The starting design was a 113-residue nanobody (VHH) set against the C2 domain of Caenorhabditis elegans 1-phosphatidylinositol 4,5-bisphosphate phosphodiesterase epsilon-1. Nothing was measured in a laboratory: every structure and outcome was computed.

Target sequence: LLYNKFLPLSKDIAGHSALLLNLTIISGQHVYPNTHYASLYVEIEVIGIHNDCVREKSKVVQRNSVNPIWNHTTQLRIACVDLAFLRIAVCDSGQNGRVVAHRVVPVKCIRPGFRHLPLRTPTNLPI

Starting nanobody: DVQLQASGGGSVQAGGSLRLSCVASQNISIFYAMGWYRQVPGSQRERVALIINGKTDYAGSVEGRFTISRDNAKNSIYLQMNNLKPEDSAVYYCRALGEWDYWGQGTQVTVSS

Computed backbone of the complex, before any changes:
């Protein structure tokens, strides 16, 4: 059984299985409780089919963990939207990139415009 | 507070087989994706195999040799690794992706020539 839906490189299926996402990570607010001067960056990851996987890092904002402004713009070409997930993580550059807060969302659920993305601290126990 | 426990690693000669297991502390039906990654010291962690919404995807270097599967009743995913090569030696980590990103502790696979 052959489906064109499973050929993510097809340009004939714009809007049905492929997406060009222009994403700007503008700023954070209260992203690192009890710390005011951590140097933070944002990591953006697409998880999906092999060809859609990417990882990018923003610039590091030095010594401001209260309201850092990254203004990081990226263009993400996603060939198979139905299988794609966007992970956004705030990382502490001074702690070897330790993730301070993150969120994962399905790409198909992203809507255009300005969005506030609630993040959560990791709650997992170390293994 | 999801925990992932990976096991099944070990030493094997080239051409051999191993089966890795990853057991989750919660029902795995809640995850968007689950899969396996591997890392050799000094290198970045690389994706090996992933299950997303019932679909499987493999790295080109392992396609045809590795098979990922899941068993919802046992809250587990597996990686069947056949025809192993020395370049497959690495620490293998399982990953579960839901609203949050979870990783297991890893299990060592060593393939001797």
């Amino acid at each position: 059984l052959l489906y064109n839906k499973f050929l993510p490189l097809s340009k004939d299926i714009a809007g049905h299985s492929a997406l060009l996402l222009n994403l700007t990570i503008i700023s954070g607010q209260h992203v690192y409780p009890n710390t005011h001067y951590a140097s933070l960056y944002v990591e953006i990851e697409v998880i999906g089919i092999h060809n859609d996987c990417v990882r990018e890092k923003s610039k590091v904002v030095q010594r401001n963990s209260v309201n850092p402004i990254w203004n990081h713009t990226t263009q993400l070409r996603i060939a198979c939207v139905d299988l794609a997930f966007l992970r956004i993580a705030v990382c502490d550059s001074g702690q070897n990139g330790r993730v301070v807060a993150h969120r994962v969302v399905p790409v198909k659920c992203i809507r255009p415009g300005f969005r506030h993305l609630p993040l959560r601290t990791p709650t997992n126990l170390p293994i | 507070d999801v925990q992932l426990q990976a096991s099944g690693g070990g030493s094997v000669q080239a051409g051999g087989s191993l089966r890795l297991s990853c057991v989750a502390s919660q029902n795995i039906s809640i995850f968007y994706a689950m899969g396996w990654y591997r890392q050799v010291p000094g290198s970045q962690r690389e994706r090996v195999a992933l299950i997303i919404n019932g679909k499987t995807d493999y790295a080109g270097s392992v396609e045809g040799r590795f098979t990922i599967s899941r068993d919802n009743a046992k809250n587990s995913i597996y990686l069947q690794m056949n025809n192993l090569k020395p370049e497959d030696s690495a620490v293998y980590y399982c990953r579960a992706l839901g609203e949050w990103d979870y990783w297991g502790q890893g299990t060592q696979v060593t393939v001797s020539s």

Residues are numbered sequentially along each chain, not by an antibody scheme. The binder's Y32 (CDR1) and L97 (CDR3) covered a hydrophobic strand surface formed by target I47, F85, V104 and P106. CDR2 rested against target loops around G48 and L83. In CDR3, R95 and D101 formed salt bridges with target E45 and R87, respectively, while E99 made a backbone-to-backbone hydrogen bond with target V104. Each round edited the baseline, the best design so far.

## Round 1: CDR2 and CDR3

The variant carrying K55→D, D57→Y, G98→L and W100→P was predicted to bind far less tightly than the baseline. Originally, K55 lay against target L83, D57 against target H50, and W100 against target H102 and R120, while G98 grazed target V104. The variant could not be placed reliably, so no single edit could be blamed.

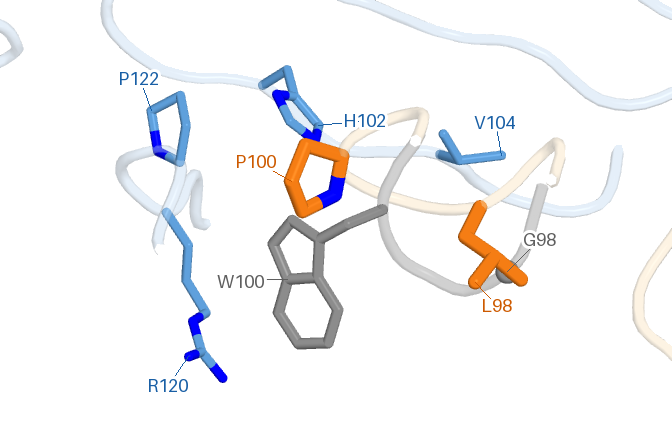
W100→P and G98→L, laid onto the earlier pose near target H102, V104 and R120, with old side chains gray, new ones orange and target residues blue. In every panel, a dashed line is a polar contact in that particular model; some don't hold up in repeat predictions, and the text doesn't count them.

## Round 2: Positions 32 and 97

With Y32→M and L97→H, much weaker binding was expected. Both original side chains had covered target F85 and V104, and no dependable pose remained. Removing an aromatic ring and bringing polar histidine onto this hydrophobic surface may both have been costly.

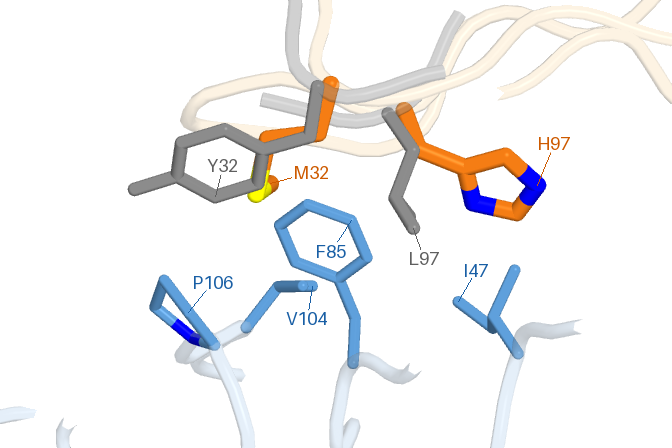
Y32→M and L97→H near target I47, F85, V104 and P106.

## Round 3: Position 100

The binder carrying W100→F outperformed the baseline in predicted binding. Phenylalanine kept tryptophan's contacts with target H102 and R120 and added target R103 and N124, suggesting that the smaller ring fitted better between strand and loop. This variant became the baseline.

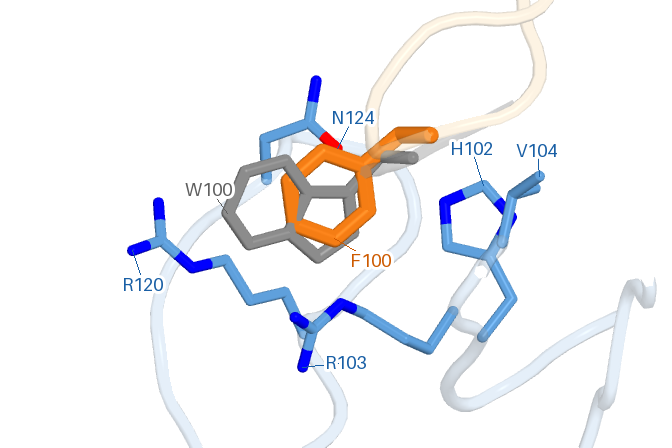
W100→F among target H102, R103, R120 and N124.

## Round 4: Positions 53 and 55

After N53→R and K55→Y, predicted affinity increased. K55 had by now only brushed target L83, whereas tyrosine packed against target I49 and L83 and hydrogen-bonded to the backbone of target H50, using both its ring and its polarity. R53 kept asparagine's hydrogen bond to the target D82 backbone, but left target L83 and approached the like-charged target K108.

Nearby, binder L50 gained contact with target I47, and framework R47 traded its hydrogen bond to target G48 for packing on target C53. Neither edit was tested alone, and both were carried forward.

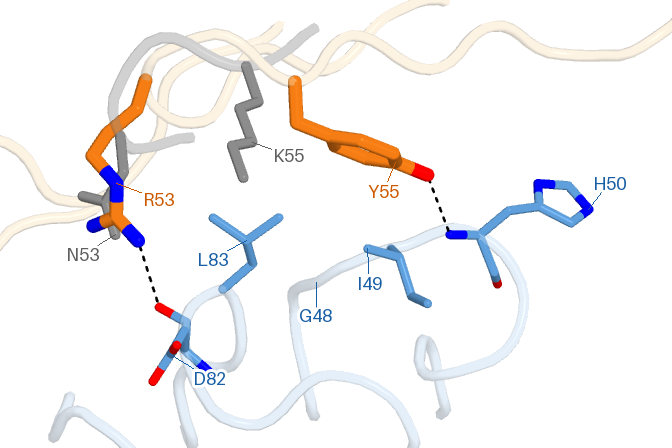
K55→Y and N53→R beside target I49, H50, D82 and L83.

## Round 5: CDR2 and position 98

The I52→L, R53→W, Y55→V and G98→P variant was modelled as binding far less tightly. L52 added target I49 to its contacts, W53 spread across target L83, F85, P106 and K108, and P98, like glycine, only skimmed target V104. However, V55 lost target I49 and the hydrogen bond to target H50, and binder Y32 lost target V104 and P106. The new packing apparently could not replace what was displaced.

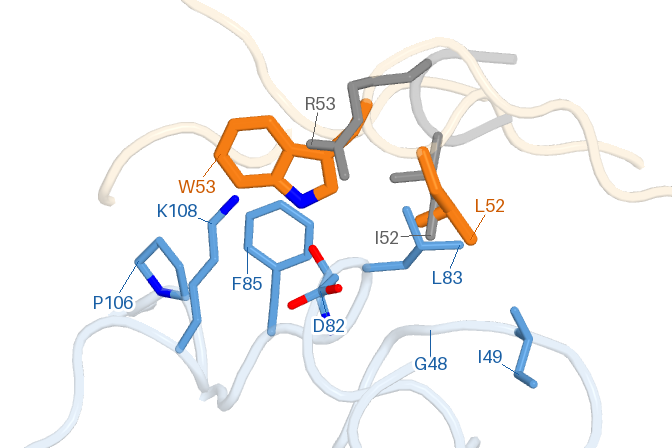
R53→W and I52→L near target G48, I49, L83, F85 and P106.

## Round 6: Position 101

D101→E was expected to give binding on par with the baseline. The longer acid kept the salt bridge to target R87, though it approached the like-charged target E45 and binder L97 lost target V104. Either acid seemed adequate, and the baseline stood.

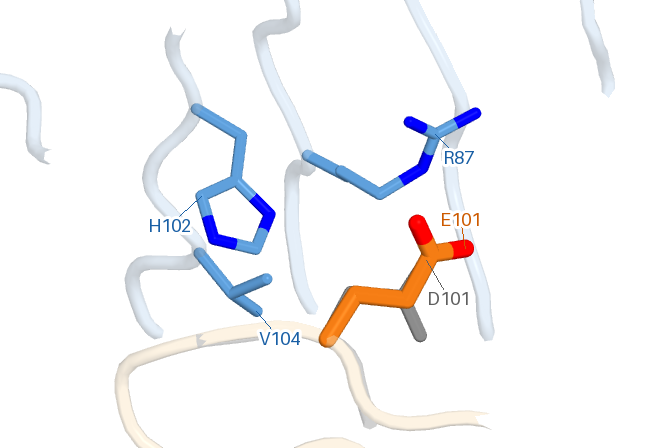
D101→E beside target R87, H102 and V104.

## Round 7: Position 30

The binder carrying I30→R roughly matched the baseline in predicted binding. Neither side chain at this CDR1 position made steady contact with the target, which probably explained the indifference. The edit was not kept.

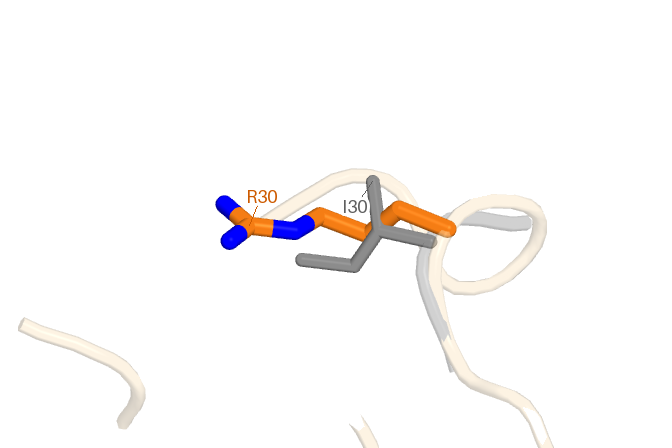
I30→R, with no target residue close enough to be drawn.

## Round 8: Position 52 and CDR3

With I52→N, R95→Y, F100→N and D101→F, predicted affinity fell sharply, and no reliable pose emerged. The edits removed the charged partners of target E45 and R87 and put polar asparagine where hydrophobic side chains had packed against target L83 and H102. Any of these changes could have contributed.

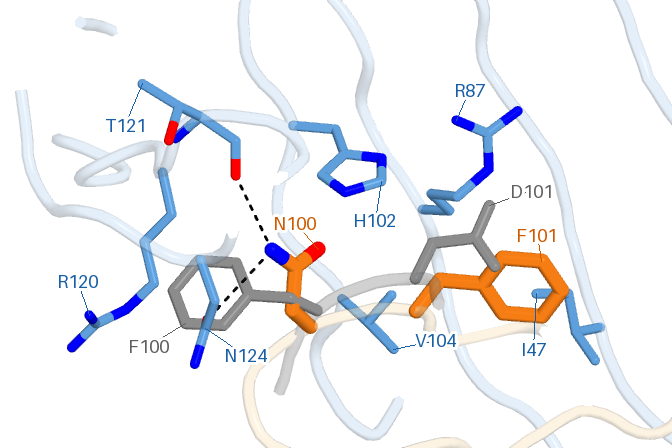
F100→N and D101→F near target R87, H102 and R120.

## Round 9: Positions 30 and 101

The I30→R and D101→E variant was predicted to bind about as tightly as the baseline. R30 stayed clear of the target, E101 still paired with target R87, and binder L97 again lost target V104. The baseline was unchanged.

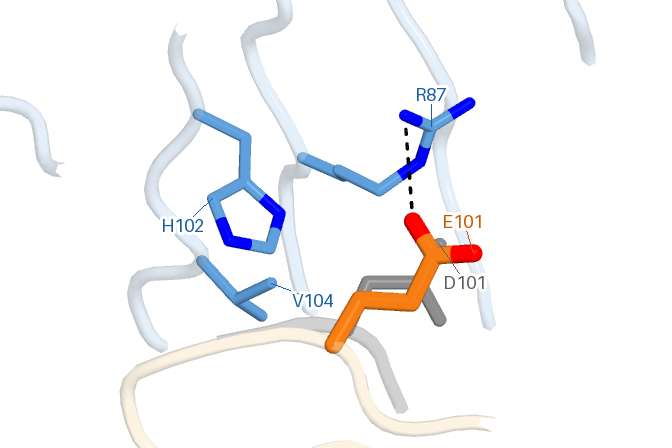
D101→E near target R87, H102 and V104.

## Round 10: Positions 54 and 101

For G54→D with D101→E, the expectation was binding comparable to the baseline. E101 behaved as in round 6. Position 54 made no steady target contact before or after, but neighboring R53 exchanged its hydrogen bond to the target D82 backbone for a salt bridge with that residue. The exchange brought no evident gain, and neither edit was retained.

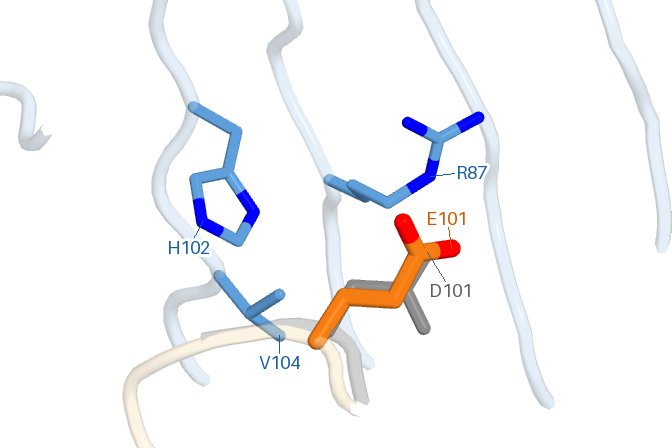
D101→E alongside target R87, H102 and V104.

## Round 11: Position 55 and CDR3

The binder carrying Y55→M, R95→Q, E99→D and D101→N fell far short of the baseline in predicted binding, with no trustworthy pose. Neutral amides could not reproduce the salt bridges to target E45 and R87. The edits also removed the ring at 55 and shortened E99, which in the baseline paired with target R103. Conservative-looking substitutions had thus altered several interactions at once.

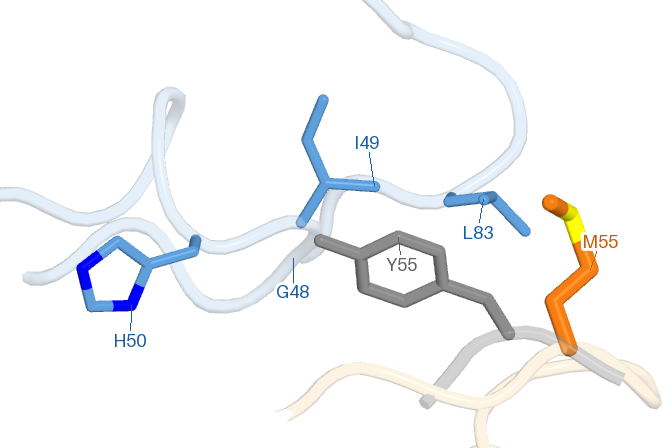
Y55→M near target G48, I49, H50 and L83.

## Round 12: Positions 55 and 99

After Y55→P and E99→Y, computed affinity dropped steeply, and the binder could not be confidently positioned. Proline probably could not span target I49, H50 and L83, and tyrosine offered no charge to target R103. Their separate costs remained unknown.

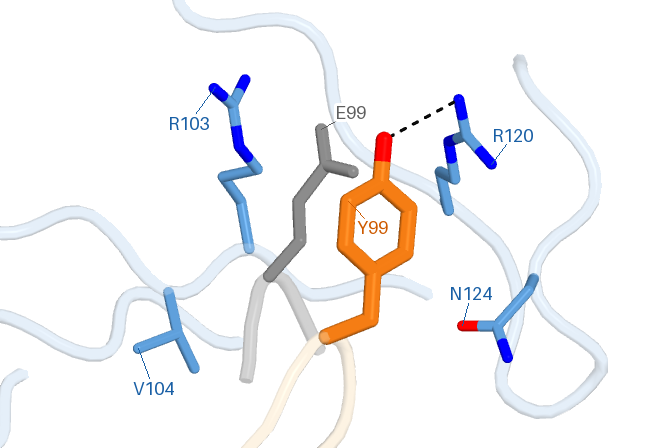
E99→Y near target R103, V104 and R120.

## Round 13: Four positions in CDR2 and CDR3

The R53→K, Y55→H, F100→L and D101→K variant was predicted to bind far more weakly, without a credible pose. Lysine at 101 put a positive charge where an acid had met target R87, a plausible source of repulsion. The other edits changed contacts with target D82, L83 and H102, so the cause was unresolved.

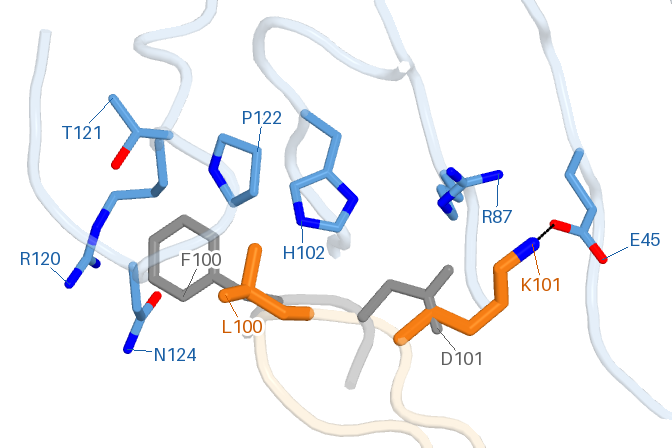
F100→L and D101→K near target E45, R87, H102 and R120.

## Round 14: Position 95

R95→Y was expected to weaken binding. Arginine had formed a salt bridge with target E45, despite lying near the positive target R87, whereas tyrosine merely grazed target I47. Surrounding contacts shifted too: binder L97 gained target F85, while Y32 lost target V104 and L50 lost target I47. This single edit suggested that the charge pair was worth more than an aromatic ring here.

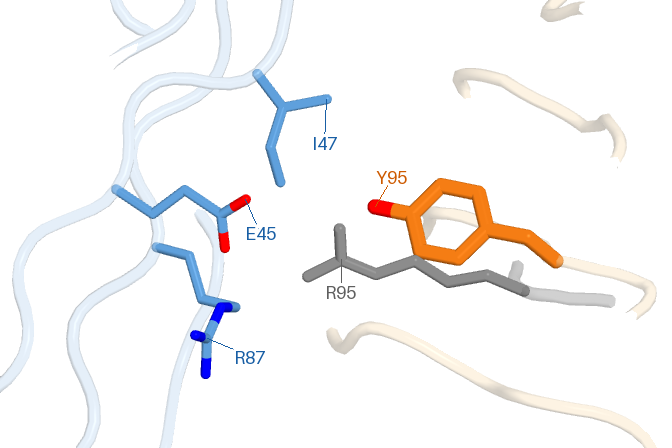
R95→Y beside target E45, I47 and R87.

## Round 15: All three CDRs

The binder carrying Y32→I, R53→F, Y55→R and F100→L greatly underperformed the baseline in predicted binding. Three well-packed aromatic rings were replaced, including the one over target F85, V104 and P106, along with the arginine bonded to target D82. With no reliable pose, the loss could not be apportioned.

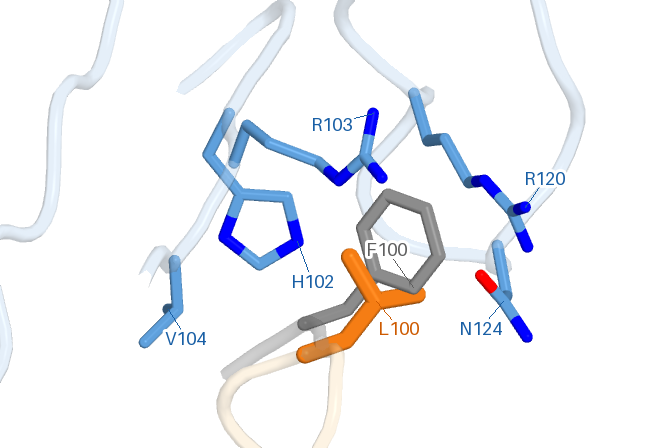
F100→L near target H102, R103, R120 and N124.

## Round 16: Positions 30, 54, 100 and 101

With I30→R, G54→D, F100→I and D101→E, predicted affinity rose substantially. I100 packed against target H102, R120 and N124, giving up phenylalanine's contact with target R103. Binder E99 gained a salt bridge to target R120, and binder Y102 a hydrogen bond to target N124. As in round 10, E101 held target R87, R53 paired with target D82, and L97 lost target V104. R30 and D54 made no steady contacts.

The compact, branched isoleucine may have let CDR3 settle closer to the target loop, since the other edits had changed little earlier. However, F100→I was never tested alone, so the gain belonged to the combination, and all four edits were kept.

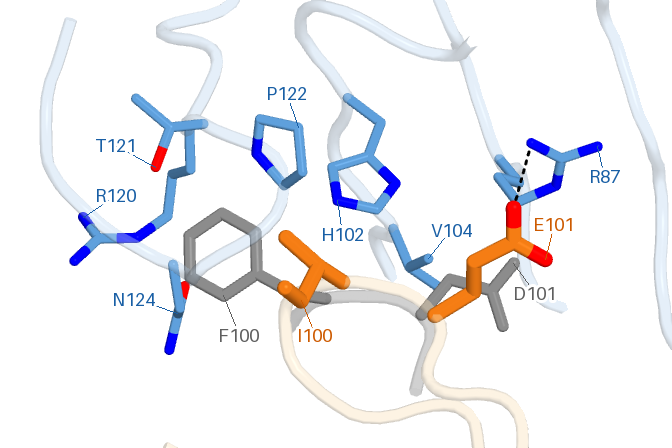
F100→I and D101→E near target R87, H102, R120 and N124.

## What the target favored

The round 16 variant was the best overall, with a confidently modelled interface and far stronger predicted binding than the start. It carried I30→R, N53→R, G54→D, K55→Y, W100→I and D101→E.

Final nanobody: DVQLQASGGGSVQAGGSLRLSCVASQNISRFYAMGWYRQVPGSQRERVALIIRDYTDYAGSVEGRFTISRDNAKNSIYLQMNNLKPEDSAVYYCRALGEIEYWGQGTQVTVSS

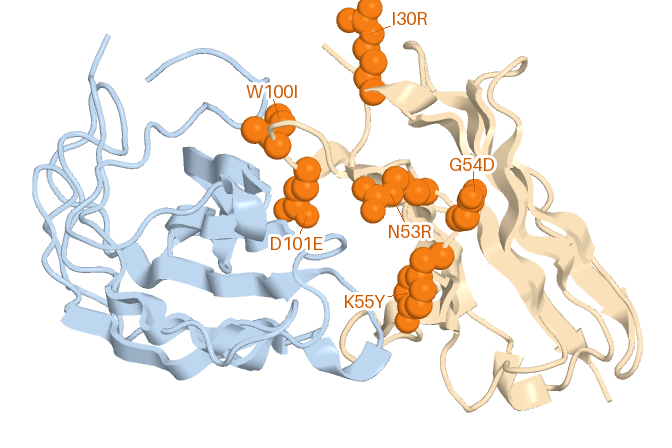
The final complex, with the target pale blue, the binder pale orange and side chains that differ from the start as orange spheres.

The predictions favored hydrophobic cover of the target's strands, with binder Y32 over target F85, V104 and P106, and binder L50 and L97 on target I47. In CDR2, they favored I52 against target G48 and L83, R53 facing target D82, and Y55 along target I49, H50 and L83. CDR3 did best with complementary charges: arginine at 95 for target E45, glutamate at 99 for target R103 and R120, and either acid at 101 for target R87. Position 100 suited phenylalanine or, in the final combination, isoleucine; leucine appeared only in poorly performing variants with several edits. Positions 30 and 54 tolerated charge.

The clearest single change to avoid was replacing R95 with tyrosine. Combinations that removed the charges in CDR3, replaced Y32 or Y55, or put polar residues at the hydrophobic contacts were also predicted to bind much more weakly.